Interviewer: The target is [ribosomal protein bS18]-alanine N-acetyltransferase from Rhodobacterales: MNTLPQPSEFAHIHALAFRESRPWEAAEFEALLQSPYVFWVGDSHGFALGRALAGESELLTIAVRPEFQQKGIGRRLMAAYHEKAAECEATQFFLEVSRDNKAAINLYKSCDYRTTTSRKGYYLRPDGQRVDALIMARDTT

The starting antibody Fv, numbered sequentially along each chain, is: VH: QVQLQQSGTELKKPGASVKISCKATGYTFTDSRFEWIKQRPGHGLEWIGEIVPKRGKTNYNENFKGKATFTANTSSNTVYMQLSSLTSEDSAVYYCARLSRPPDIQYWGQGTLVTVSA VL: DIVMTQSQKFMSTSVGDRVSVTCKASQNIFRYFAWYQEKPGQSPKTLIYSADFRHSGVPDRFTGSASGTDFTLTITNVQSEDLAEYFCQQYFDIPSTFGGGTKLEIK

Co-folded model of the target and the binder:
């Protein structure tokens, strides 16, 4: 396990990985990391941020630097995320993802997540278009 | 349907203790978080704390440490809150609440009125 | 602690009107925010969770929205049964905290 990176490093990796949506700011990561429910895994190549509460874990974001994508790091981050969430006593897992983020959706499907519902028009793009959010969950059975 | 059934009205003298029960029914048991909330007229709602019965984990609002103690009986799906060293400031309606799926939705008990008077 | 401020303690309206109840968080709470309705003689019930998701069975005339740390519950076509106190809550961090409430009076 690496030392805790600064919120600015999380924001930097996030901005590099998320070109089609608003990247999260360092102040947002700082606020998230103050929560007793929030945890993270990863290193300077990529990270995942989760929130575990009441036996459930929400994947808040996962980001891999572009130069390290397509090398299986996303799958390893998901595995580490699930292990850390289990240490926080989570047995159920869910996340929200933009409907047009095909790479992330495929990663989550490979980890046994499936779409359960959606939020119409949840994401606002810079050009003013709204995109649905998919809610994906992983059952224990 | 999820239902939270709380114990009845309590009349207590200063310095006494009270134990309020909250029984959950109407669902398959899962790991659940229960919260306790105090409501006094003119003071709004105050979060007292939370308990996850299956894991034995508790978190208390700092203002209620030493005042409130949470316990649970997982075989009966019942959580308890004990209030100690009662004063008139403890006179309130106390709610139990729990998160359910989706994880953001709280379900509320009917409330338990506690009155502390000499 | 995260402070949730409902600046209007009382509001008065008429059947058929549109009214907005506001709540401001003292810091970013993302979308970990809920609206509750407490009718006279009843326990609170959930109206809106995740800032803008309507709980099952809640009429479409109740709408939640957020802009930064400013959260709004909008009630359109107000009905007499909407006489209640409305509370906001953040559940981002512990201790979880509530707004002071807004009592809606129907003339």
């Amino acid at each position: 396990m690496n030392t805790l990176p600064q919120p600015s490093e999380f924001a930097h990796i996030h901005a590099l990985a998320f070109r089609e949506s608003r990247p999260w700011e360092a102040a947002e990561f700082e606020a998230l990391l103050q929560s007793p429910y929030v945890f993270w895994v990863g290193d300077s190549h990529g990270f995942a941020l989760g929130r575990a509460l009441a036996g459930e874990s929400e994947l808040l974001t996962i980001a891999v630097r572009p130069e390290f994508q397509q090398k299986g790091i996303g799958r390893r981050l998901m595995a580490a995320y699930h292990e850390k969430a289990a240490e926080c006593e989570a047995t159920q897992f869910f996340l929200e993802v933009s409907r047009d983020n095909k790479a992330a959706i495929n990663l989550y499907k490979s980890c046994d997540y499936r779409t359960t519902t959606s939020r119409k028009g949840y994401y606002l793009r810079p050009d003013g278009q709204r995109v649905d959010a998919l809610i994906m969950a992983r059952d224990t059975t | 349907q999820v239902q939270l059934q709380q114990s009845g009205t309590e009349l207590k003298k200063p310095g006494a203790s009270v134990k309020i029960s909250c029984k959950a029914t109407g669902y398959t048991f899962t790991d659940s978080r229960f919260e306790w909330i105090k409501q006094r007229p003119g003071h709004g709602l105050e979060w007292i704390g939370e308990i996850v019965p299956k894991r034995g984990k508790t978190n208390y609002n700092e203002n209620f440490k030493g005042k409130a103690t949470f316990t649970a009986n997982t075989s009966s799906n019942t959580v308890y809150m004990q209030l100690s060293s009662l004063t008139s400031e403890d006179s309130a309606v106390y709610y139990c609440a729990r998160l359910s799926r989706p994880p953001d939705i709280q379900y509320w008990g009917q409330g338990t009125l506690v009155t502390v008077s000499a | 602690d995260i402070v949730m401020t409902q600046s209007q303690k009382f509001m008065s309206t008429s059947v058929g009107d549109r009214v907005s109840v506001t709540c401001k968080a003292s810091q970013n709470i993302f979308r970990y925010f809920a609206w509750y309705q407490e009718k006279p003689g009843q326990s609170p019930k959930t109206l809106i969770y995740s800032a803008d998701f309507r709980h099952s069975g809640v009429p479409d005339r109740f709408t939640g929205s957020a802009s930064g740390t400013d959260f709004t519950l909008t009630i359109t076509n107000v009905q007499s049964e909407d006489l209640a106190e409305y509370f906001c809550q953040q559940y981002f961090d512990i201790p979880s905290t509530f707004g002071g409430g807004t009592k809606l009076e129907i003339k």

Every structure and binding effect discussed here is computed, not measured.

The first mutant changes L:Tyr32 to Glu, with L: marking the light chain, H: the heavy chain and no prefix the target. This CDR-L1 tyrosine lies against Arg51 and hydrogen-bonds to Glu58. Is the substitution deleterious?

Designer: Yes, it is predicted to be. The glutamate forms a salt bridge with Arg51 but sits near Glu58, and the pose shifts. Repulsion and the missing ring probably outweigh the new bridge.

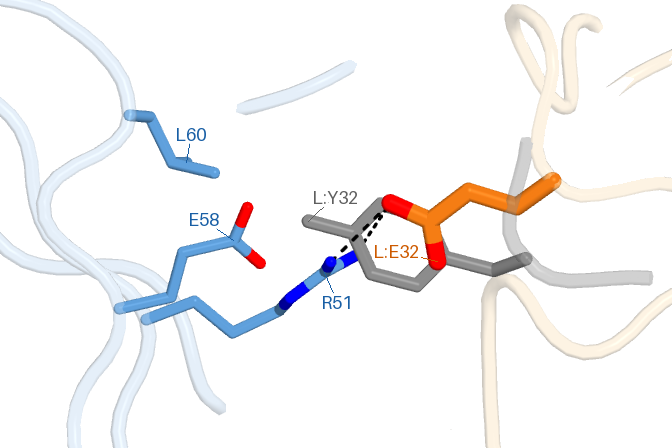
L:Tyr32 to Glu beside Arg51, Glu58 and Leu60, with the old side chain gray, the new one orange and target residues blue. Throughout, dashed lines are the polar contacts of just the one model drawn; a bond that most other predictions lack is treated as absent in the text.

Interviewer: Estimate the effect of L:Tyr32 to Ser together with H:Arg33 to Tyr. That CDR-H1 arginine rests on Leu53 and Ala54.

Designer: It likely impairs binding severely. No reliable pose emerges, so contacts cannot explain the loss or assign it to either substitution.

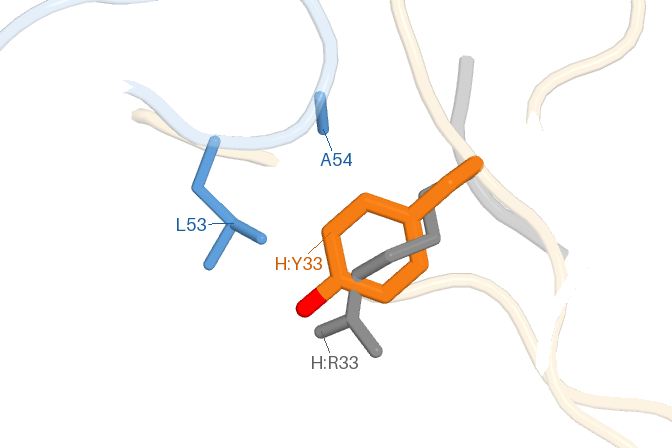
H:Arg33 to Tyr, overlaid on the earlier pose near Leu53 and Ala54.

Interviewer: In CDR-L3, L:Phe92 touches Leu32 and Ser35, and its backbone hydrogen-bonds to Ser35 and Arg51. Does L:Phe92 to Pro make a weaker or stronger partner?

Designer: Far weaker, the prediction suggests, with no dependable pose. Proline removes the aromatic ring and constrains the backbone, and either could matter.

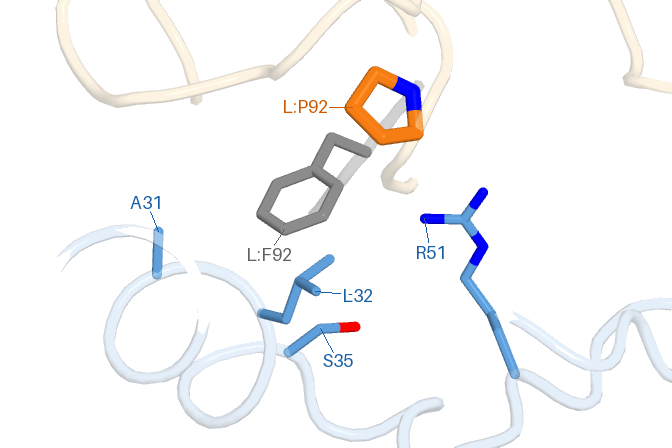
L:Phe92 to Pro, with Ala31, Leu32, Ser35 and Arg51.

Interviewer: H:Pro103 in CDR-H3 contacts Glu56 and Phe94, while L:Phe53 in CDR-L2 leans on Arg119. True or false: H:Pro103 to Asn plus L:Phe53 to Glu weakens binding.

Designer: False; predicted binding is about the same. In a shifted pose, the asparagine only grazes Thr117 and Arg119, and the glutamate meets Tyr122. Neither original residue seems essential, but the working design stays unchanged.

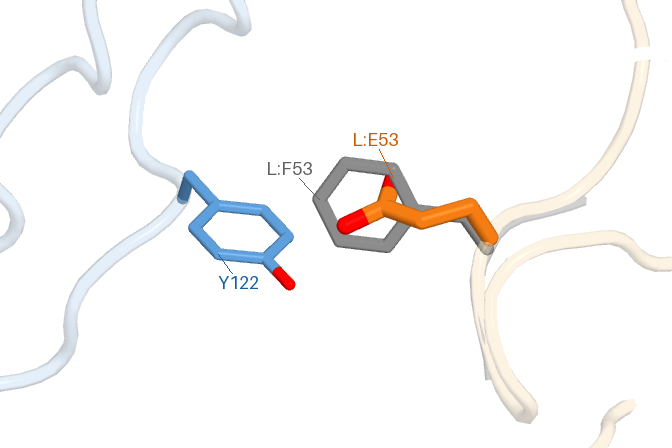
L:Phe53 to Glu near Tyr122, with the old binder overlaid on the new pose.

Interviewer: H:Asp31 in CDR-H1 just brushes Ala54, Gly55 and Thr91. Is H:Asp31 to Glu better, worse or the same?

Designer: About the same in the model, and it is not kept. Glutamate skims Ala54, Gly55 and Glu89, so the position probably remains too peripheral to matter.

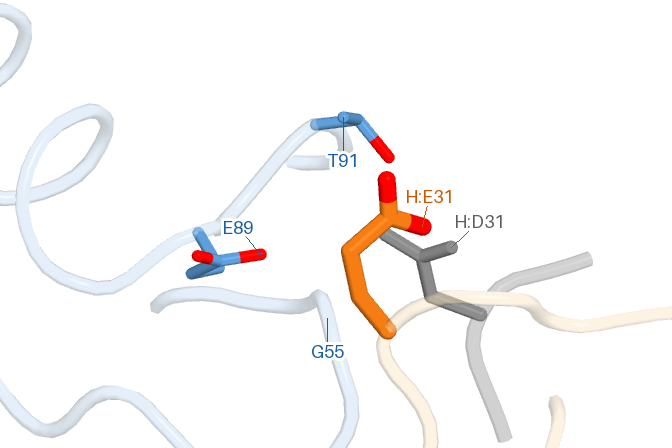
H:Asp31 to Glu, with Gly55, Glu89 and Thr91.

Interviewer: Would L:Phe53 to Trp, at the Arg119 contact, plus L:Phe92 to Val, at the Leu32 and Ser35 contact, damage the interface?

Designer: Yes, predicted binding suffers greatly, and there is no trustworthy pose to inspect. Given the proline mutant, I suspect the loss of L:Phe92, though the tryptophan may contribute.

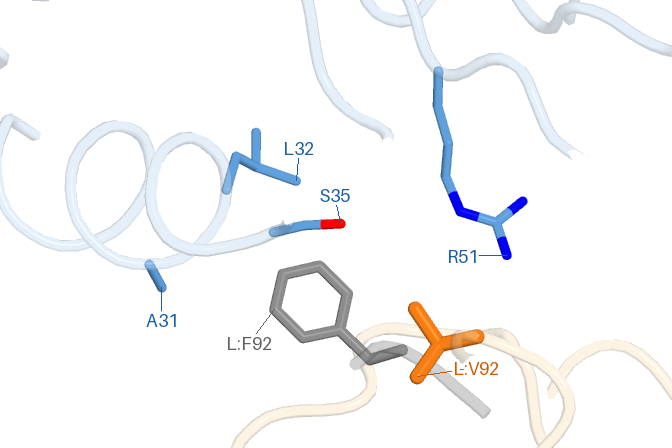
L:Phe92 to Val, with Ala31, Leu32, Ser35 and Arg51.

Interviewer: Is L:Phe53 to Leu alone deleterious, given that it removes the ring lying on Arg119?

Designer: No, it is computed to be neutral. Leucine also rests on Arg119, so that contact apparently needs no aromatic ring. The starting antibody remains the working design.

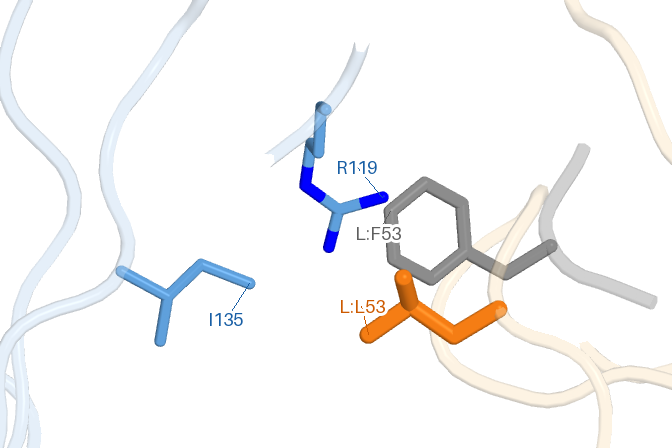
L:Phe53 to Leu, with Arg119 and Ile135.

Interviewer: Estimate whether H:Pro103 to Tyr, replacing the proline against Glu56 and Phe94, improves, impairs or maintains binding.

Designer: It is predicted to improve binding, and this becomes the working design. Tyrosine hydrogen-bonds to Glu58 and Glu96 and lies against Glu96, Arg119 and Ile135, while H:Pro102 takes up the Phe94 contact. The larger side chain probably helps by reaching surface that proline cannot.

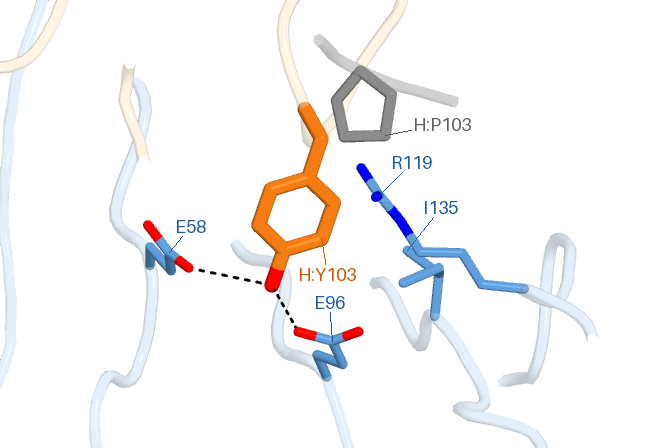
H:Pro103 to Tyr among Glu58, Glu96, Arg119 and Ile135, with the old binder overlaid on the new pose.

Interviewer: Now take L:Tyr32 to Trp with L:Asp93 to Ser. The tyrosine engages Arg51 and Glu58; the CDR-L3 aspartate hydrogen-bonds to Ser35 and touches Tyr37. Weaker or stronger?

Designer: Weaker, by prediction. Tryptophan covers Arg51 and Leu60 but lacks the Glu58 bond, and serine scarcely reaches Tyr37 and Arg51. Lost hydrogen bonding at either position could be responsible.

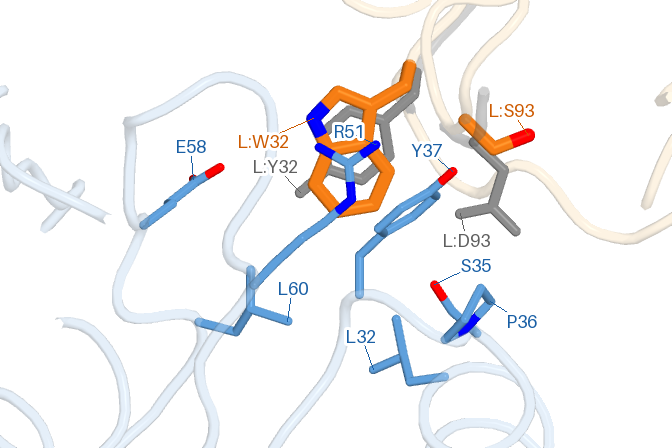
L:Tyr32 to Trp and L:Asp93 to Ser, with Ser35, Tyr37, Arg51, Glu58 and Leu60.

Interviewer: L:Phe92 now sits against Leu32, Ser35 and Arg51, its backbone bonded to Arg51. True or false: with L:Phe92 to Leu, the antibody binds less well than the working design.

Designer: True, it is expected to bind far less well. Leucine keeps Leu32 and makes a backbone bond to Ser35, but loses Arg51. The pose shifts, and L:Phe30 leaves Glu28 and Ala31. Hydrophobicity alone seems insufficient; the flat ring may help seat both light-chain loops.

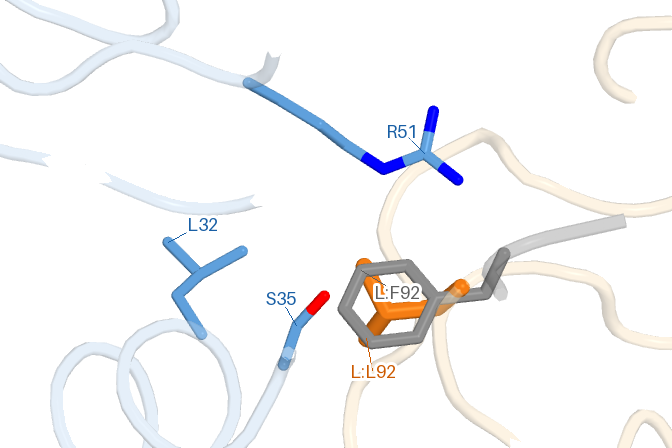
L:Phe92 to Leu, with Leu32, Ser35 and Arg51.

Interviewer: H:Arg33 now touches Ala54 and forms a salt bridge with Glu56, while L:Ser50 in CDR-L2 grazes Arg119. Is H:Arg33 to Tyr with L:Ser50 to Gln better, worse or the same?

Designer: Worse, as modelled. Tyrosine retains Ala54 but cannot form the salt bridge, and glutamine only brushes Glu96. The missing charge is a plausible cause, though this pair does not isolate it.

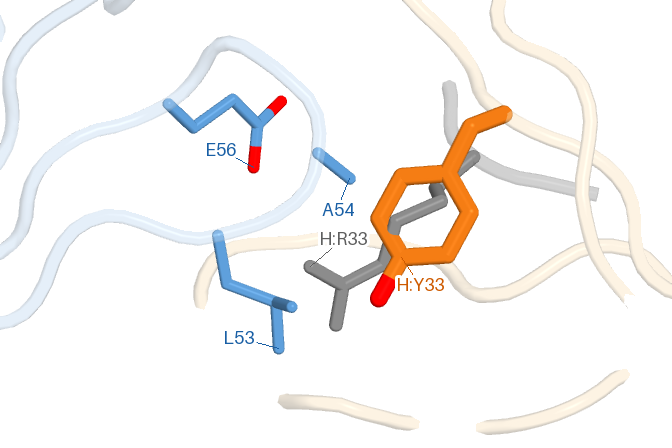
H:Arg33 to Tyr, with Leu53, Ala54 and Glu56.

Interviewer: Would H:Tyr103 to Phe with L:Ile94 to Leu damage the interface? The tyrosine bonds to Glu58 and Glu96, and the CDR-L3 isoleucine contacts Tyr37 and Leu53.

Designer: No, predicted binding benefits, and both substitutions join the working design. Phenylalanine settles on Thr117 and Ile135, while leucine keeps isoleucine's partners. The tyrosine's hydrogen bonds therefore look dispensable. Better nonpolar fit at either position might explain the gain.

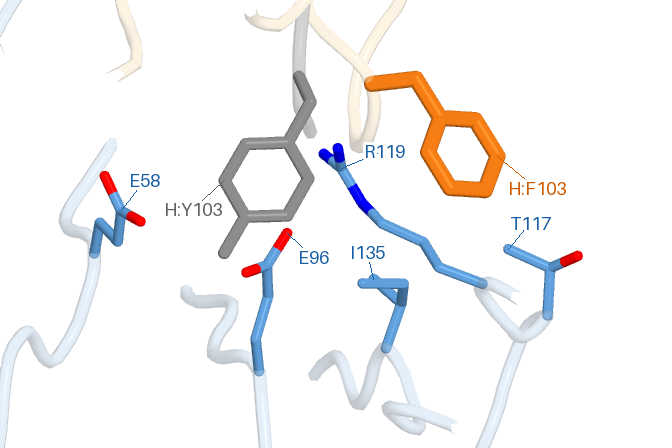
H:Tyr103 to Phe, with Glu58, Glu96, Thr117, Arg119 and Ile135.

Interviewer: H:Arg55 in CDR-H2 lies along Glu89 and Thr91, hydrogen-bonding to the Glu89 backbone. Is H:Arg55 to Gln deleterious?

Designer: No, the prediction is neutral. Glutamine preserves that bond and adds one to Thr91, suggesting that polar reach matters more here than charge. The working design keeps arginine.

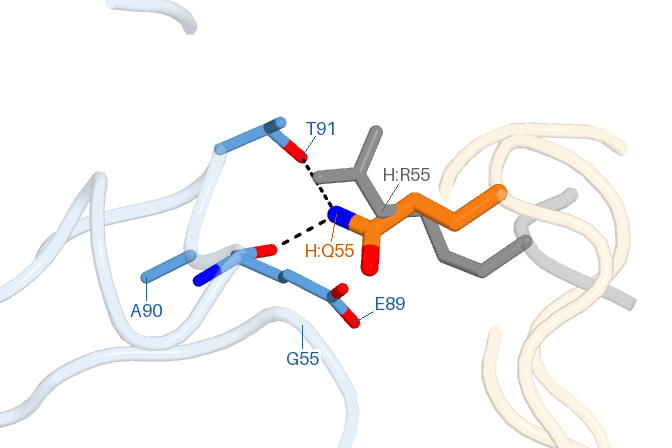
H:Arg55 to Gln, with Gly55, Glu89, Ala90 and Thr91.

Interviewer: Estimate the effect of H:Arg101 to Tyr with L:Leu94 to Glu. The CDR-H3 arginine salt-bridges to Glu56 and touches Phe94, though it is close to the like-charged Arg51. The leucine contacts Tyr37 and Leu53.

Designer: The pair is expected to impair binding. Tyrosine meets Glu56, Gln92 and Ala137 and bonds to the Phe93 backbone, but the salt bridge is gone. Glutamate puts a charge against Tyr37 and Leu53, where shedding water is probably costly. Either could account for the decline.

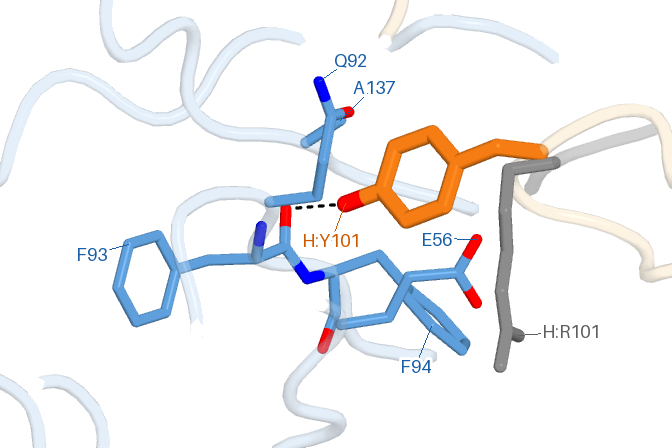
H:Arg101 to Tyr, with Glu56, Gln92, Phe93, Phe94 and Ala137.

Interviewer: Consider H:Phe103 to Arg, L:Arg31 to Lys and L:Phe53 to Tyr together. Beforehand, H:Phe103 touches Thr117 and Ile135, L:Arg31 in CDR-L1 hydrogen-bonds to Tyr122, and L:Phe53 rests on Arg119 and Tyr122. Weaker or stronger?

Designer: Stronger, it appears from the model, and all three are carried forward. The pose shifts, with H:Arg103 against Leu53 and L:Lys31 salt-bridged to Glu96. L:Tyr53 keeps the ring contacts and adds a hydrogen bond to the Lys120 backbone.

Elsewhere, H:Arg33 regains its Glu56 bridge and bonds to the Ala54 backbone, and the H:Arg101 backbone bonds to Arg119. Some contacts go, including H:Pro102 on Ile135. Better pairing with the target's acidic strand residues may explain the gain, but no single substitution can take credit.

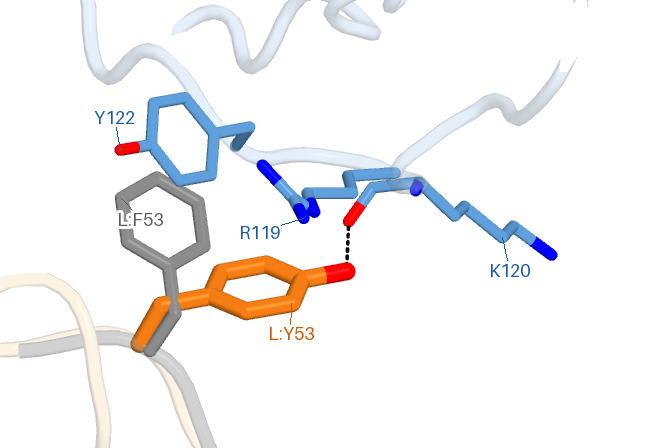
L:Phe53 to Tyr near Arg119, Lys120 and Tyr122, with the old binder overlaid on the new pose.

Interviewer: In this pose, L:Phe92 lies against Leu32 and Arg51. True or false: L:Phe92 to Gln weakens binding.

Designer: True, computed binding is weaker. The backbone bond to Arg51 survives, but the side-chain packing disappears and L:Phe30 loses Ala31. This again suggests that the ring itself matters.

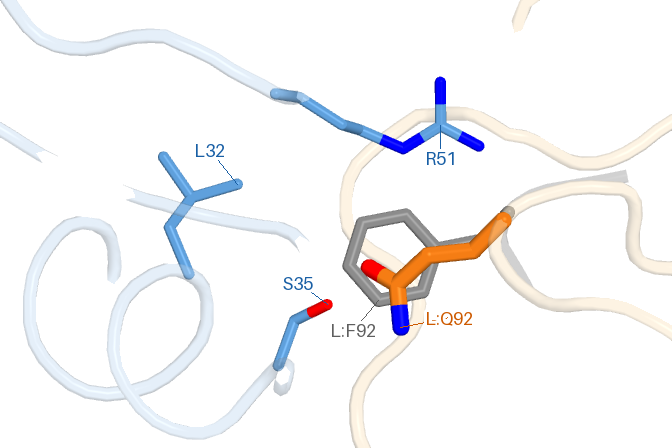
L:Phe92 to Gln, with Leu32, Ser35 and Arg51.

Interviewer: What about H:Arg55 to Ser, L:Phe30 to Trp and L:Tyr49 to Asn? The arginine bonds to Thr91, the CDR-L1 phenylalanine covers the helix residues Glu28, Ala31 and Leu32, and the framework tyrosine both touches and hydrogen-bonds to Arg119. Better, worse or the same?

Designer: Far worse, by prediction. Serine and asparagine make no lasting contact, and tryptophan trades Ala31 for Trp24. H:Arg101 also loses its backbone bond to Arg119, and L:Ser50 its packing against Tyr122. The shorter side chains probably cannot reach their partners, although the bulkier tryptophan may share the blame.

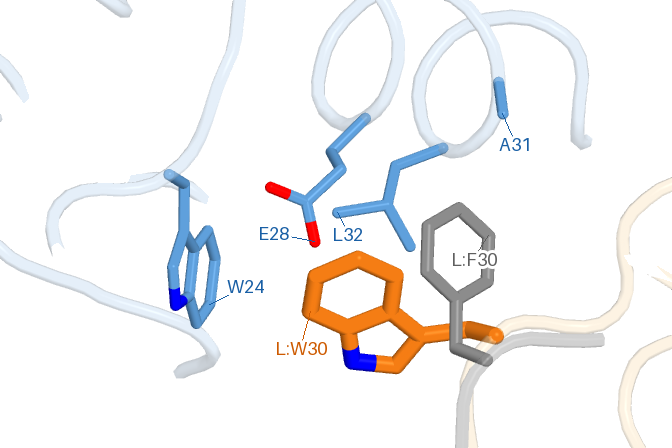
L:Phe30 to Trp, with Trp24, Glu28, Ala31 and Leu32.

Interviewer: Which design comes out best overall?

Designer: The one that differs from the start by H:Pro103 to Arg, L:Arg31 to Lys, L:Phe53 to Tyr and L:Ile94 to Leu. It is predicted to bind far better than the starting antibody, with a confidently modelled interface. Its sequence is: VH: QVQLQQSGTELKKPGASVKISCKATGYTFTDSRFEWIKQRPGHGLEWIGEIVPKRGKTNYNENFKGKATFTANTSSNTVYMQLSSLTSEDSAVYYCARLSRPRDIQYWGQGTLVTVSA VL: DIVMTQSQKFMSTSVGDRVSVTCKASQNIFKYFAWYQEKPGQSPKTLIYSADYRHSGVPDRFTGSASGTDFTLTITNVQSEDLAEYFCQQYFDLPSTFGGGTKLEIK

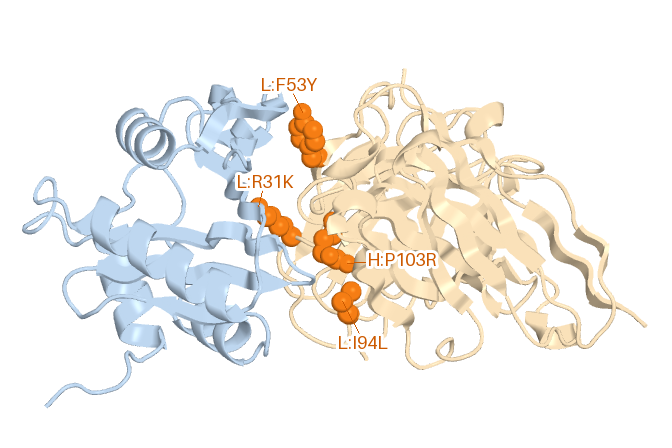
The whole final complex, with the target pale blue, the binder pale orange and side chains that differ from the start as orange spheres.

Interviewer: So what does this target want from a binder?

Designer: The predictions favor aromatic rings around the target's Leu32 and Arg51. The clearest case is L:Phe92, where proline, leucine and glutamine each do worse. L:Tyr32 offers a ring to Arg51 and a hydroxyl to Glu58, while L:Phe30 covers the helix.

They also favor positive charges facing the acidic strand residues: H:Arg33 and H:Arg101 at Glu56, and L:Lys31 at Glu96. L:Tyr49 and L:Tyr53 combine packing with hydrogen bonds around Arg119, and L:Leu94 offers nonpolar surface to Leu53. Most of that evidence comes from combined substitutions, so it is less certain. Heavy-chain position 103 appears to reward a large side chain, though only tyrosine is tested alone, and heavy-chain position 55 accepts arginine or glutamine.

The things to avoid, on these predictions, are replacing L:Phe92 and putting an acid beside Glu58. More tentatively, avoid removing the arginines at Glu56, placing an acid against Leu53, or shortening the side chains of H:Arg55 and L:Tyr49 until they lose contact.